Interviewer: The target is a bacterial PTS EIIB type-4 domain-containing protein: MQQYLCCIRDTVCTTQGMMDLRLVRVDDRFIHGQILEAWIPYLGADGVVIINDRLSSDEFQKSIMEMALPDRIAFKVSSVDDAPKLKDNGLFKDKKVLIIVSSLMDAFNIYNRGITFNRLNIGNLKVHNGSYQLSFSVWVDSKDIEIIKSLMAEGVYVAVQSVPREREINVGDILEMIKL

The starting nanobody is: EVQLVESGGGLVQAGGSLRLFCAASGFLFDYLPWAWLRQAPGKRREWVADIDINGNTDYADSVKDRFTISRDNAKNTVSLQMNSLKPEDTAIYFCARLRPRSIFANSPSRYEVVYWGQGTQVTVSS

Structure prediction before any mutation:
């Protein structure tokens, strides 16, 4: 049965060896306890990618973050422009990958560079001058709202959730409640 | 709410030129790929040209070297310059917002059409 679902008439399912993208999360704290102790174990992740232009050229901060991760976790920091190169990165071959971005704009930008996803998790985000609180730890501005609406129109399930054991809350429902 | 409004269509003699315009709303225009599609009477809607966020373009073989797609991010507009028009170019032309397919999937197509505008009629007489 699994071989039938694996497109037995098509080579796409048999030899990919590409990363298994398990979650894209917006988290402006990058690597911290929620990531290390909750999300990584929950996802079964053995790869973590941070996509952030500033950090991609900061060797000291990258080293600190890598030291915070278990040795078994493949780790990379990429710029937004270089993110599509992850396709060809052997480090992530057959890895279960968590992607972390620090803003909704960066999530939108990687989506429109072909790193697409059906779900977007927003865990921690405090936008400067943010006027709208979506959860205790998530504050956004009107530009972020437009980004969220654009992703939802594409069929992306956008939700706030700090850790896997908490109830996932659909952002569309929140926007309806606050009349946005 | 993103709205697409096409304009610039009309009647033109074979060998002539037209320039189509598409106006889009919202600040996300710069971050999206765009396309022109067309539908001739009794035919299926077909892809004409597309332009990505970096300005790279691609064209259907039937219009290559005669049509030029461009974008103006400052004005939130996509344009189609159509030169050396032929009667077979007669169609309703639509501006379309694209979405990318996953780069991790083995798919020959880079894009899917998300939505398109009302269209503008182009009629090329012999």

All structures and outcomes here are computed predictions, not measurements.

The first round edits the binder's Tyr31 to Gln in CDR1, with Arg99 to Tyr and Arg101 to Leu in CDR3. What happens?

Designer: It ranks far worse than the start, which remains the reference. The edits remove Tyr31's ring from target Met105 and Phe108, and the charge that pairs Arg99 with target Glu154, while Arg101 only grazes the target. The variant cannot be placed reliably, and no single edit can be blamed.

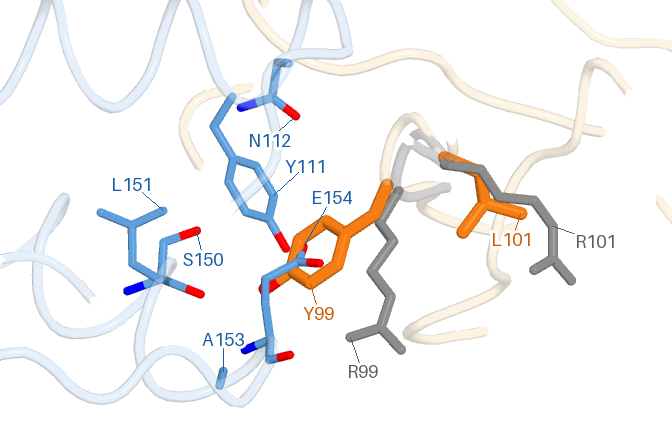
Arg99 to Tyr and Arg101 to Leu are overlaid on the earlier pose near target Tyr111 and Glu154, with old side chains gray, new ones orange and target residues blue. Only one of the repeated predictions is pictured each time, with dashes for its possible hydrogen bonds; the text goes by what most predictions agree on, which may be fewer bonds.

Interviewer: What about Phe27 to Gln and Leu32 to Ile in CDR1, with Arg101 to Ala?

Designer: The modelled interface improves, and all three edits enter the reference. Gln27 gives up the ring's contacts with target Met105 and Ile147 but adds a side-chain hydrogen bond to Glu146. Ile32 still meets target Phe108, and Ala101 remains peripheral. As the pose shifts, binder Arg99 and Ser102 gain hydrogen bonds to target Tyr111 and Thr116 while others are lost, so the credit belongs to the combination.

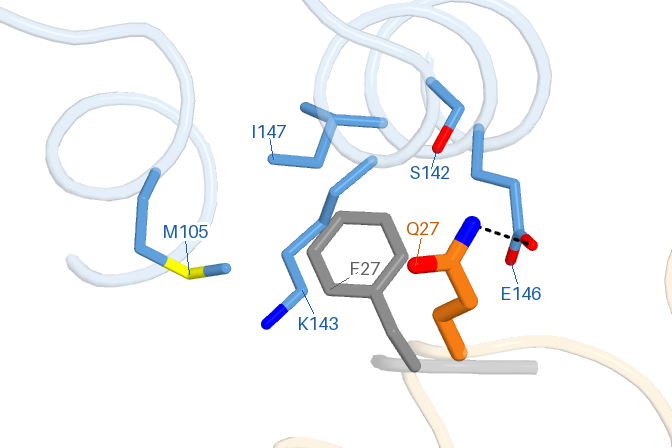
Phe27 to Gln is shown beside target Met105, Lys143, Glu146 and Ile147.

Interviewer: And Leu28 to Val in CDR1, with Pro100 to Leu and Asn106 to Ile in CDR3?

Designer: That scores far below the reference, with no dependable pose. Leu28 nestles against target Phe108, Glu146 and Ile147, which the shorter valine may not reach. Pro100's contacts with target Asn112 and Arg113 could also be disturbed, whereas Asn106 has little contact to lose.

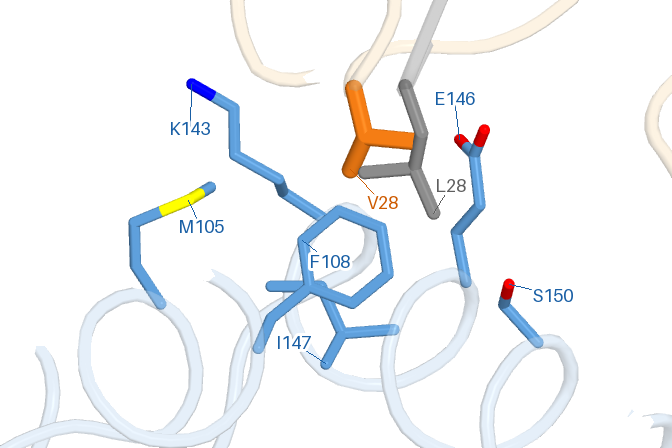
Leu28 to Val is shown near target Phe108, Glu146 and Ile147.

Interviewer: Suppose Gln27 to Phe and Ile32 to Leu come with Ser102 to Asn.

Designer: The ranking hardly moves, and the reference stays. Phe27 regains target Met105 and Ile147 but loses the side-chain bond to Glu146, possibly an even trade here. Leu32 keeps the contact with target Phe108, and Asn102 preserves the hydrogen bond to target Thr116.

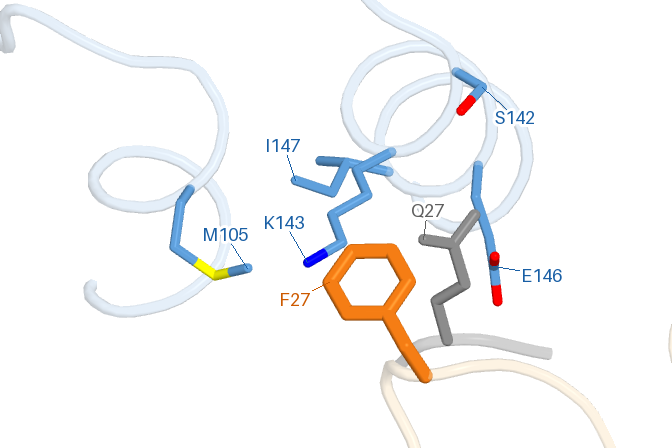
Gln27 to Phe is shown among target Met105, Glu146 and Ile147.

Interviewer: How does Gln27 to Lys fare alone?

Designer: By the model, it is far less likely to bind. Lysine might seem a natural partner for target Glu146, but Gln27 also lies against target Lys143. Repulsion there is plausible, though the variant's placement is too uncertain to confirm it.

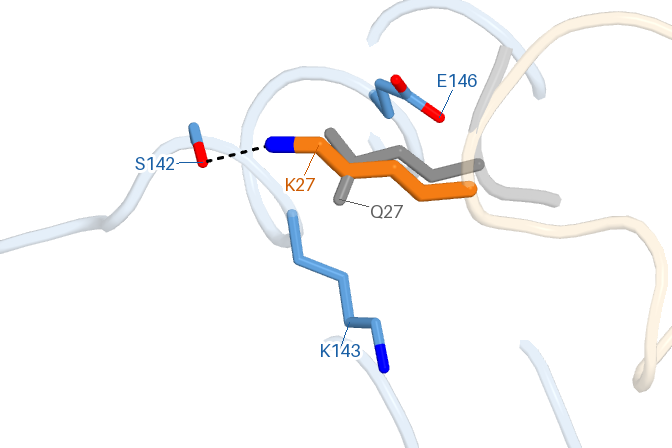
Gln27 to Lys is shown beside target Ser142, Lys143 and Glu146.

Interviewer: What comes of Tyr31 to Asp with Ser102 to Asn?

Designer: The pair ranks far worse and yields no trustworthy pose. Since Asn102 is tolerated in an earlier combination, suspicion falls on Asp31. A small, charged side chain is probably a poor substitute for a ring against the hydrophobic target residues Met105 and Phe108.

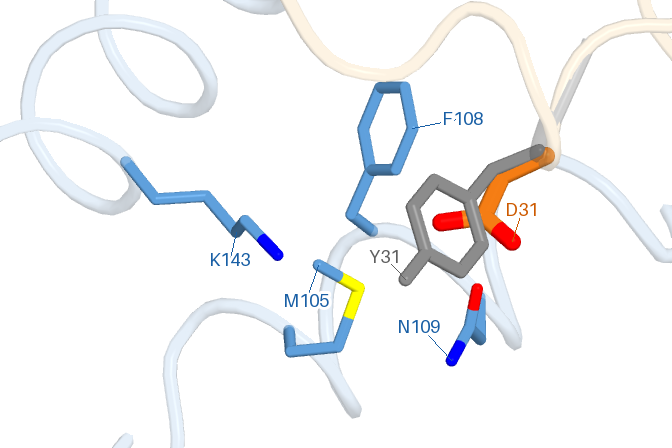
Tyr31 to Asp is overlaid on the earlier pose near target Met105 and Phe108.

Interviewer: And Gln27 to Asn?

Designer: It scores below the reference. Asparagine keeps the amide and the hydrogen bonds to target Glu146 but, being one carbon shorter, no longer rests on target Lys143. The pose shifts, and binder Phe104 loses target Leu21. Reach seems to matter alongside chemistry.

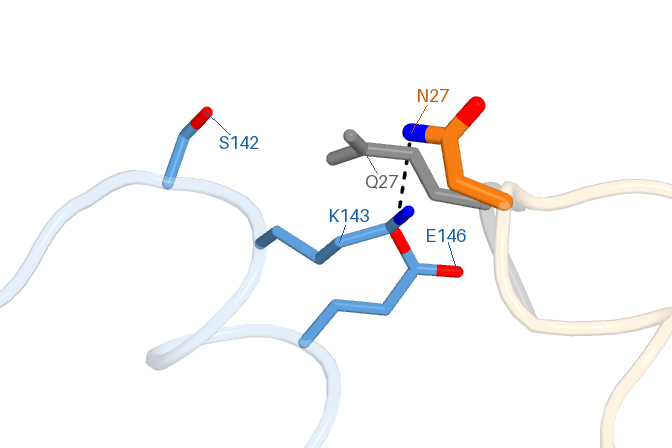
Gln27 to Asn is shown next to target Lys143 and Glu146.

Interviewer: The next round pairs Arg97 to Asn with Ser107 to Ile, both in CDR3.

Designer: It ranks far worse, and the model cannot settle on a pose. Arg97 forms a hydrogen bond with target Ser150 and a salt bridge with Glu154, and asparagine has neither its length nor its charge. Ser107 has no consistent contact, making the arginine's loss the likelier cause.

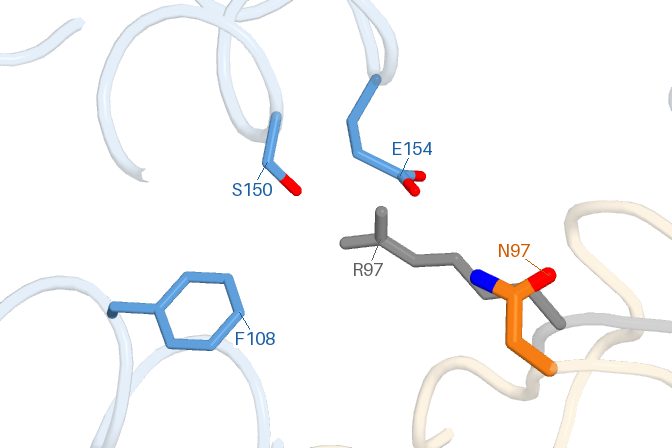
Arg97 to Asn is shown near target Ser150 and Glu154.

Interviewer: What does Asp58 to Leu do in CDR2?

Designer: It scores about level and is not carried forward. Neither side chain steadily touches the target, which may explain the indifference. The pose shifts and binder Gln27 gains a hydrogen bond to target Ser142, without evident benefit.

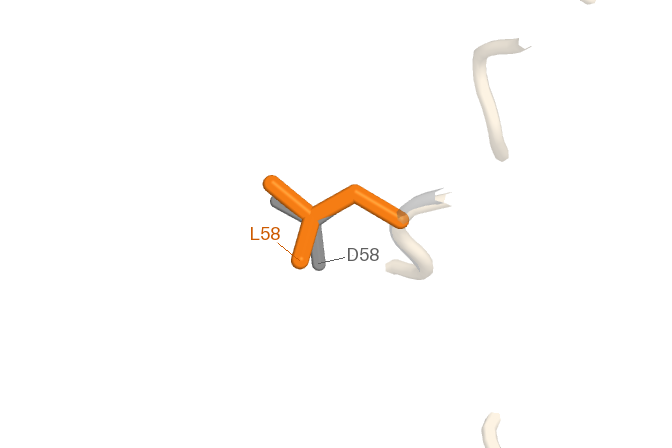
Asp58 to Leu is shown with the old binder overlaid on the new pose and no target residue close enough to draw.

Interviewer: How about Ile32 to Leu with Ala105 to Val in CDR3?

Designer: This ranks better and becomes the reference. Leu32 touches target Asn112 as well as Phe108, and the larger Val105 reaches target Thr15, where alanine has no steady contact. Binder Arg97 gains a hydrogen bond to target Asn112, while Arg99 loses its bond to target Tyr111. The added packing may explain the gain, but neither edit is isolated.

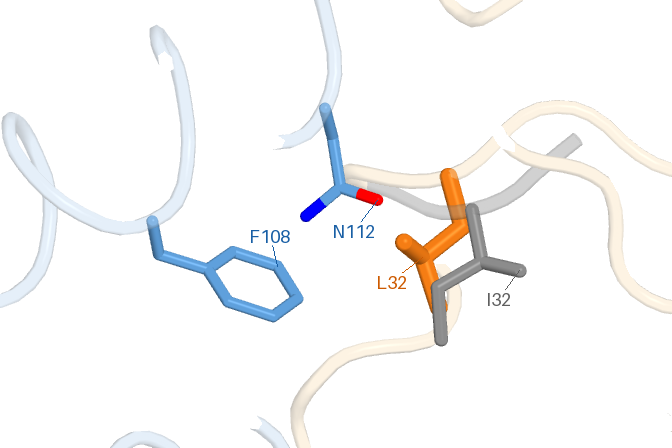
Ile32 to Leu is shown against target Phe108 and Asn112.

Interviewer: From there, what about Gln27 to Tyr?

Designer: The modelled interface deteriorates sharply. Tyr27 still lies against target Lys143 and Glu146 and keeps its backbone hydrogen bond, but the side-chain bond to Glu146 disappears. Binder Arg99 also loses contact with target Tyr111. A flexible amide seems to suit this charged spot better than a bulky phenol.

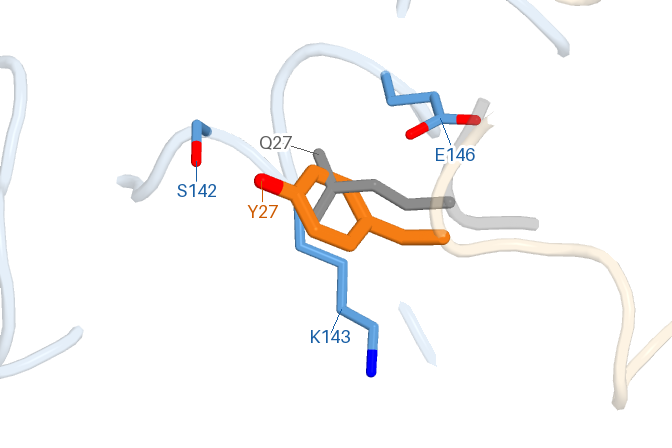
Gln27 to Tyr is shown beside target Lys143 and Glu146.

Interviewer: And Gln27 to Phe together with Asn54 to Asp in CDR2?

Designer: They score far below the reference. Phe27 reaches target Met105 and Ile147, but both the backbone and side-chain bonds to Glu146 go, as does binder Arg97's bond to target Asn112. Position 54 has no regular contact either way. Phe27 is tolerated in an earlier round, so Asp54 or the changed background may contribute.

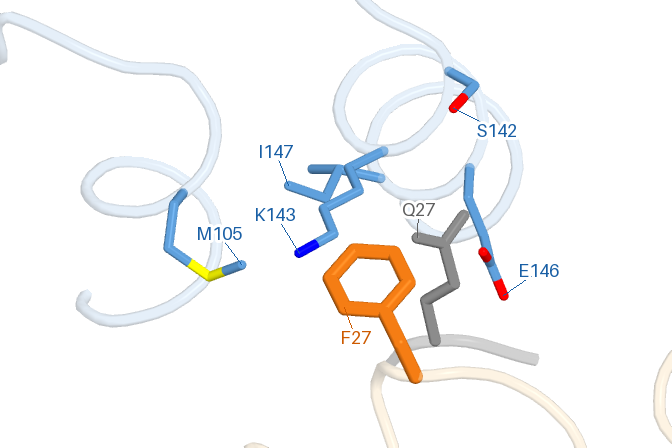
Gln27 to Phe is shown with target Met105, Lys143, Glu146 and Ile147.

Interviewer: What follows from Gln27 to Ser, Leu28 to Tyr and Arg97 to Asn?

Designer: The model finds binding far less likely and offers no reliable pose. Serine may fall short of target Glu146, tyrosine may crowd the space by target Phe108 and Ile147, and asparagine cannot form the salt bridge to target Glu154. These effects cannot be separated.

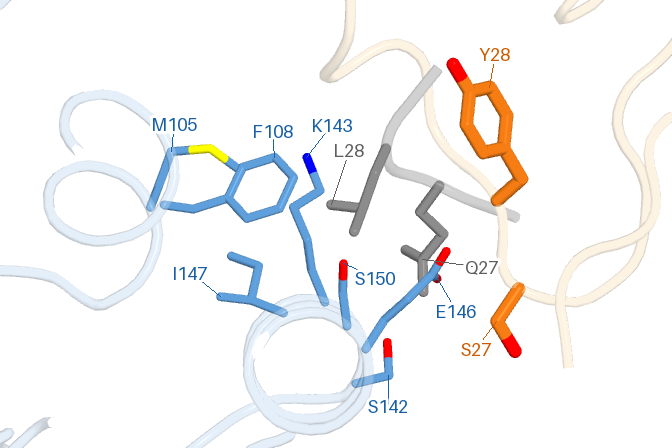
Leu28 to Tyr and Gln27 to Ser are overlaid on the earlier pose near target Phe108, Glu146 and Ile147.

Interviewer: Take Arg99 to Asn with Ser107 to Thr.

Designer: That ranks far worse, with its placement unresolved. In the reference, Arg99 leans on target Tyr111 and pairs with Glu154, while Ser107 has no steady partner. Losing the long, positive side chain is the more plausible explanation.

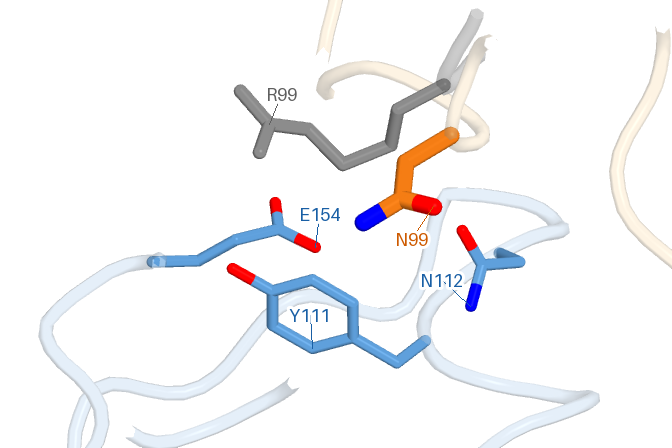
Arg99 to Asn is overlaid on the earlier pose near target Tyr111 and Glu154.

Interviewer: What about Pro100 to Gly alone?

Designer: The modelled interface improves greatly, making this the reference. Proline rests against target Asn112 and Arg113, whereas glycine forms a backbone-to-backbone hydrogen bond with Asn112. The pose shifts, bringing binder Arg99 against that residue too. Glycine has the backbone NH and flexibility that proline lacks, which probably lets the loop fit more closely.

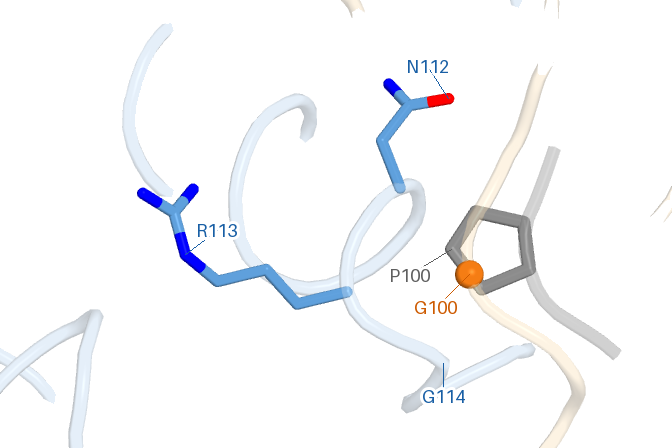
Pro100 to Gly is shown beside target Asn112, Arg113 and Gly114.

Interviewer: And Arg99 to Thr with Ala101 to Asp?

Designer: The variant scores far below the reference and cannot be positioned with confidence. Threonine cannot replace Arg99's salt bridge to target Glu154, and is probably too short to cover Tyr111 and Asn112. Asp101 adds a negative charge where alanine just brushes target Gly114, which may also cost something.

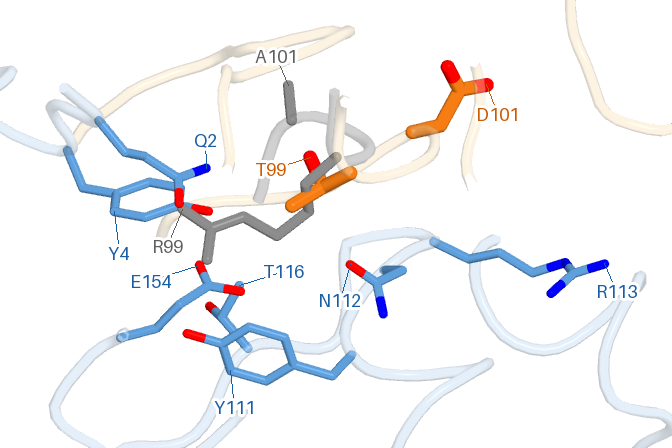
Arg99 to Thr and Ala101 to Asp are overlaid on the earlier pose near target Tyr111, Asn112 and Glu154.

Interviewer: How do Ile53 to Lys in CDR2 and Phe104 to Ile in CDR3 fare?

Designer: The modelled interface deteriorates badly. Ile53 only skims target Arg113, and lysine puts a like charge close to it. Phe104 spans target Met19, Leu21 and Ile115, but isoleucine retains only Ile115. The pose shifts, and binder Tyr31 loses target Phe108. Both repulsion and lost packing may contribute.

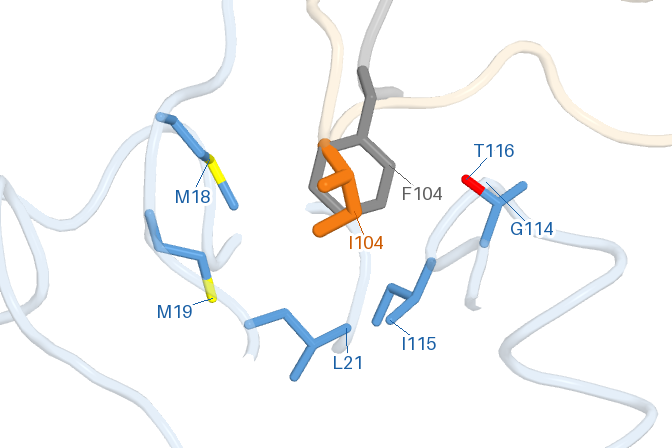
Phe104 to Ile is shown near target Met19, Leu21 and Ile115.

Interviewer: Which design ranks best overall?

Designer: The reference with Gly100, which ranks far better than the start and has a confidently predicted interface. It carries Phe27 to Gln, Pro100 to Gly, Arg101 to Ala and Ala105 to Val, with position 32 back at leucine: EVQLVESGGGLVQAGGSLRLFCAASGQLFDYLPWAWLRQAPGKRREWVADIDINGNTDYADSVKDRFTISRDNAKNTVSLQMNSLKPEDTAIYFCARLRGASIFVNSPSRYEVVYWGQGTQVTVSS

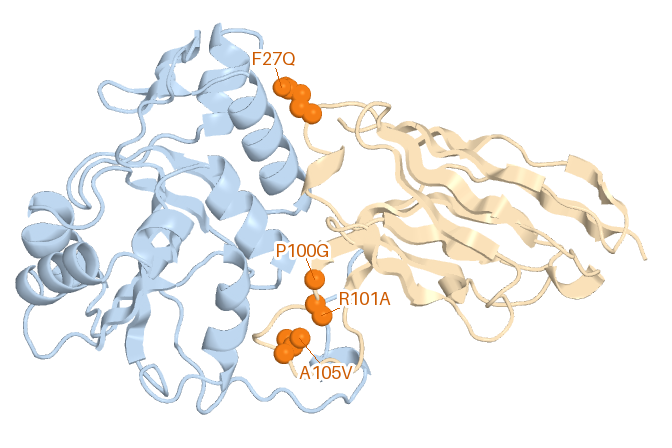
The final complex shows the target in pale blue, the binder in pale orange and side chains that differ from the start as orange spheres.

Interviewer: So what does this target want from a binder?

Designer: In CDR1, the predictions favor Gln27, an amide long enough to lie along target Lys143 while bonding to Glu146. Beside it, binder Leu28, Tyr31 and Leu32 provide hydrophobic cover around target Phe108.

In CDR3, they favor long, positive Arg97 and Arg99 facing target Glu154, and Gly100 for a backbone bond to target Asn112. Further along, binder Ser102 offers a hydrogen bond to target Thr116, Ile103 lies against target Pro84, Lys87 and Gly114, and aromatic Phe104 covers target Met19, Leu21 and Ile115.

They disfavor Lys, Tyr or Asn at binder position 27 and proline at 100. Less certainly, because these edits come in combinations, they also argue against replacing either arginine, shrinking Leu28, Tyr31 or Phe104, and placing a positive charge beside target Arg113.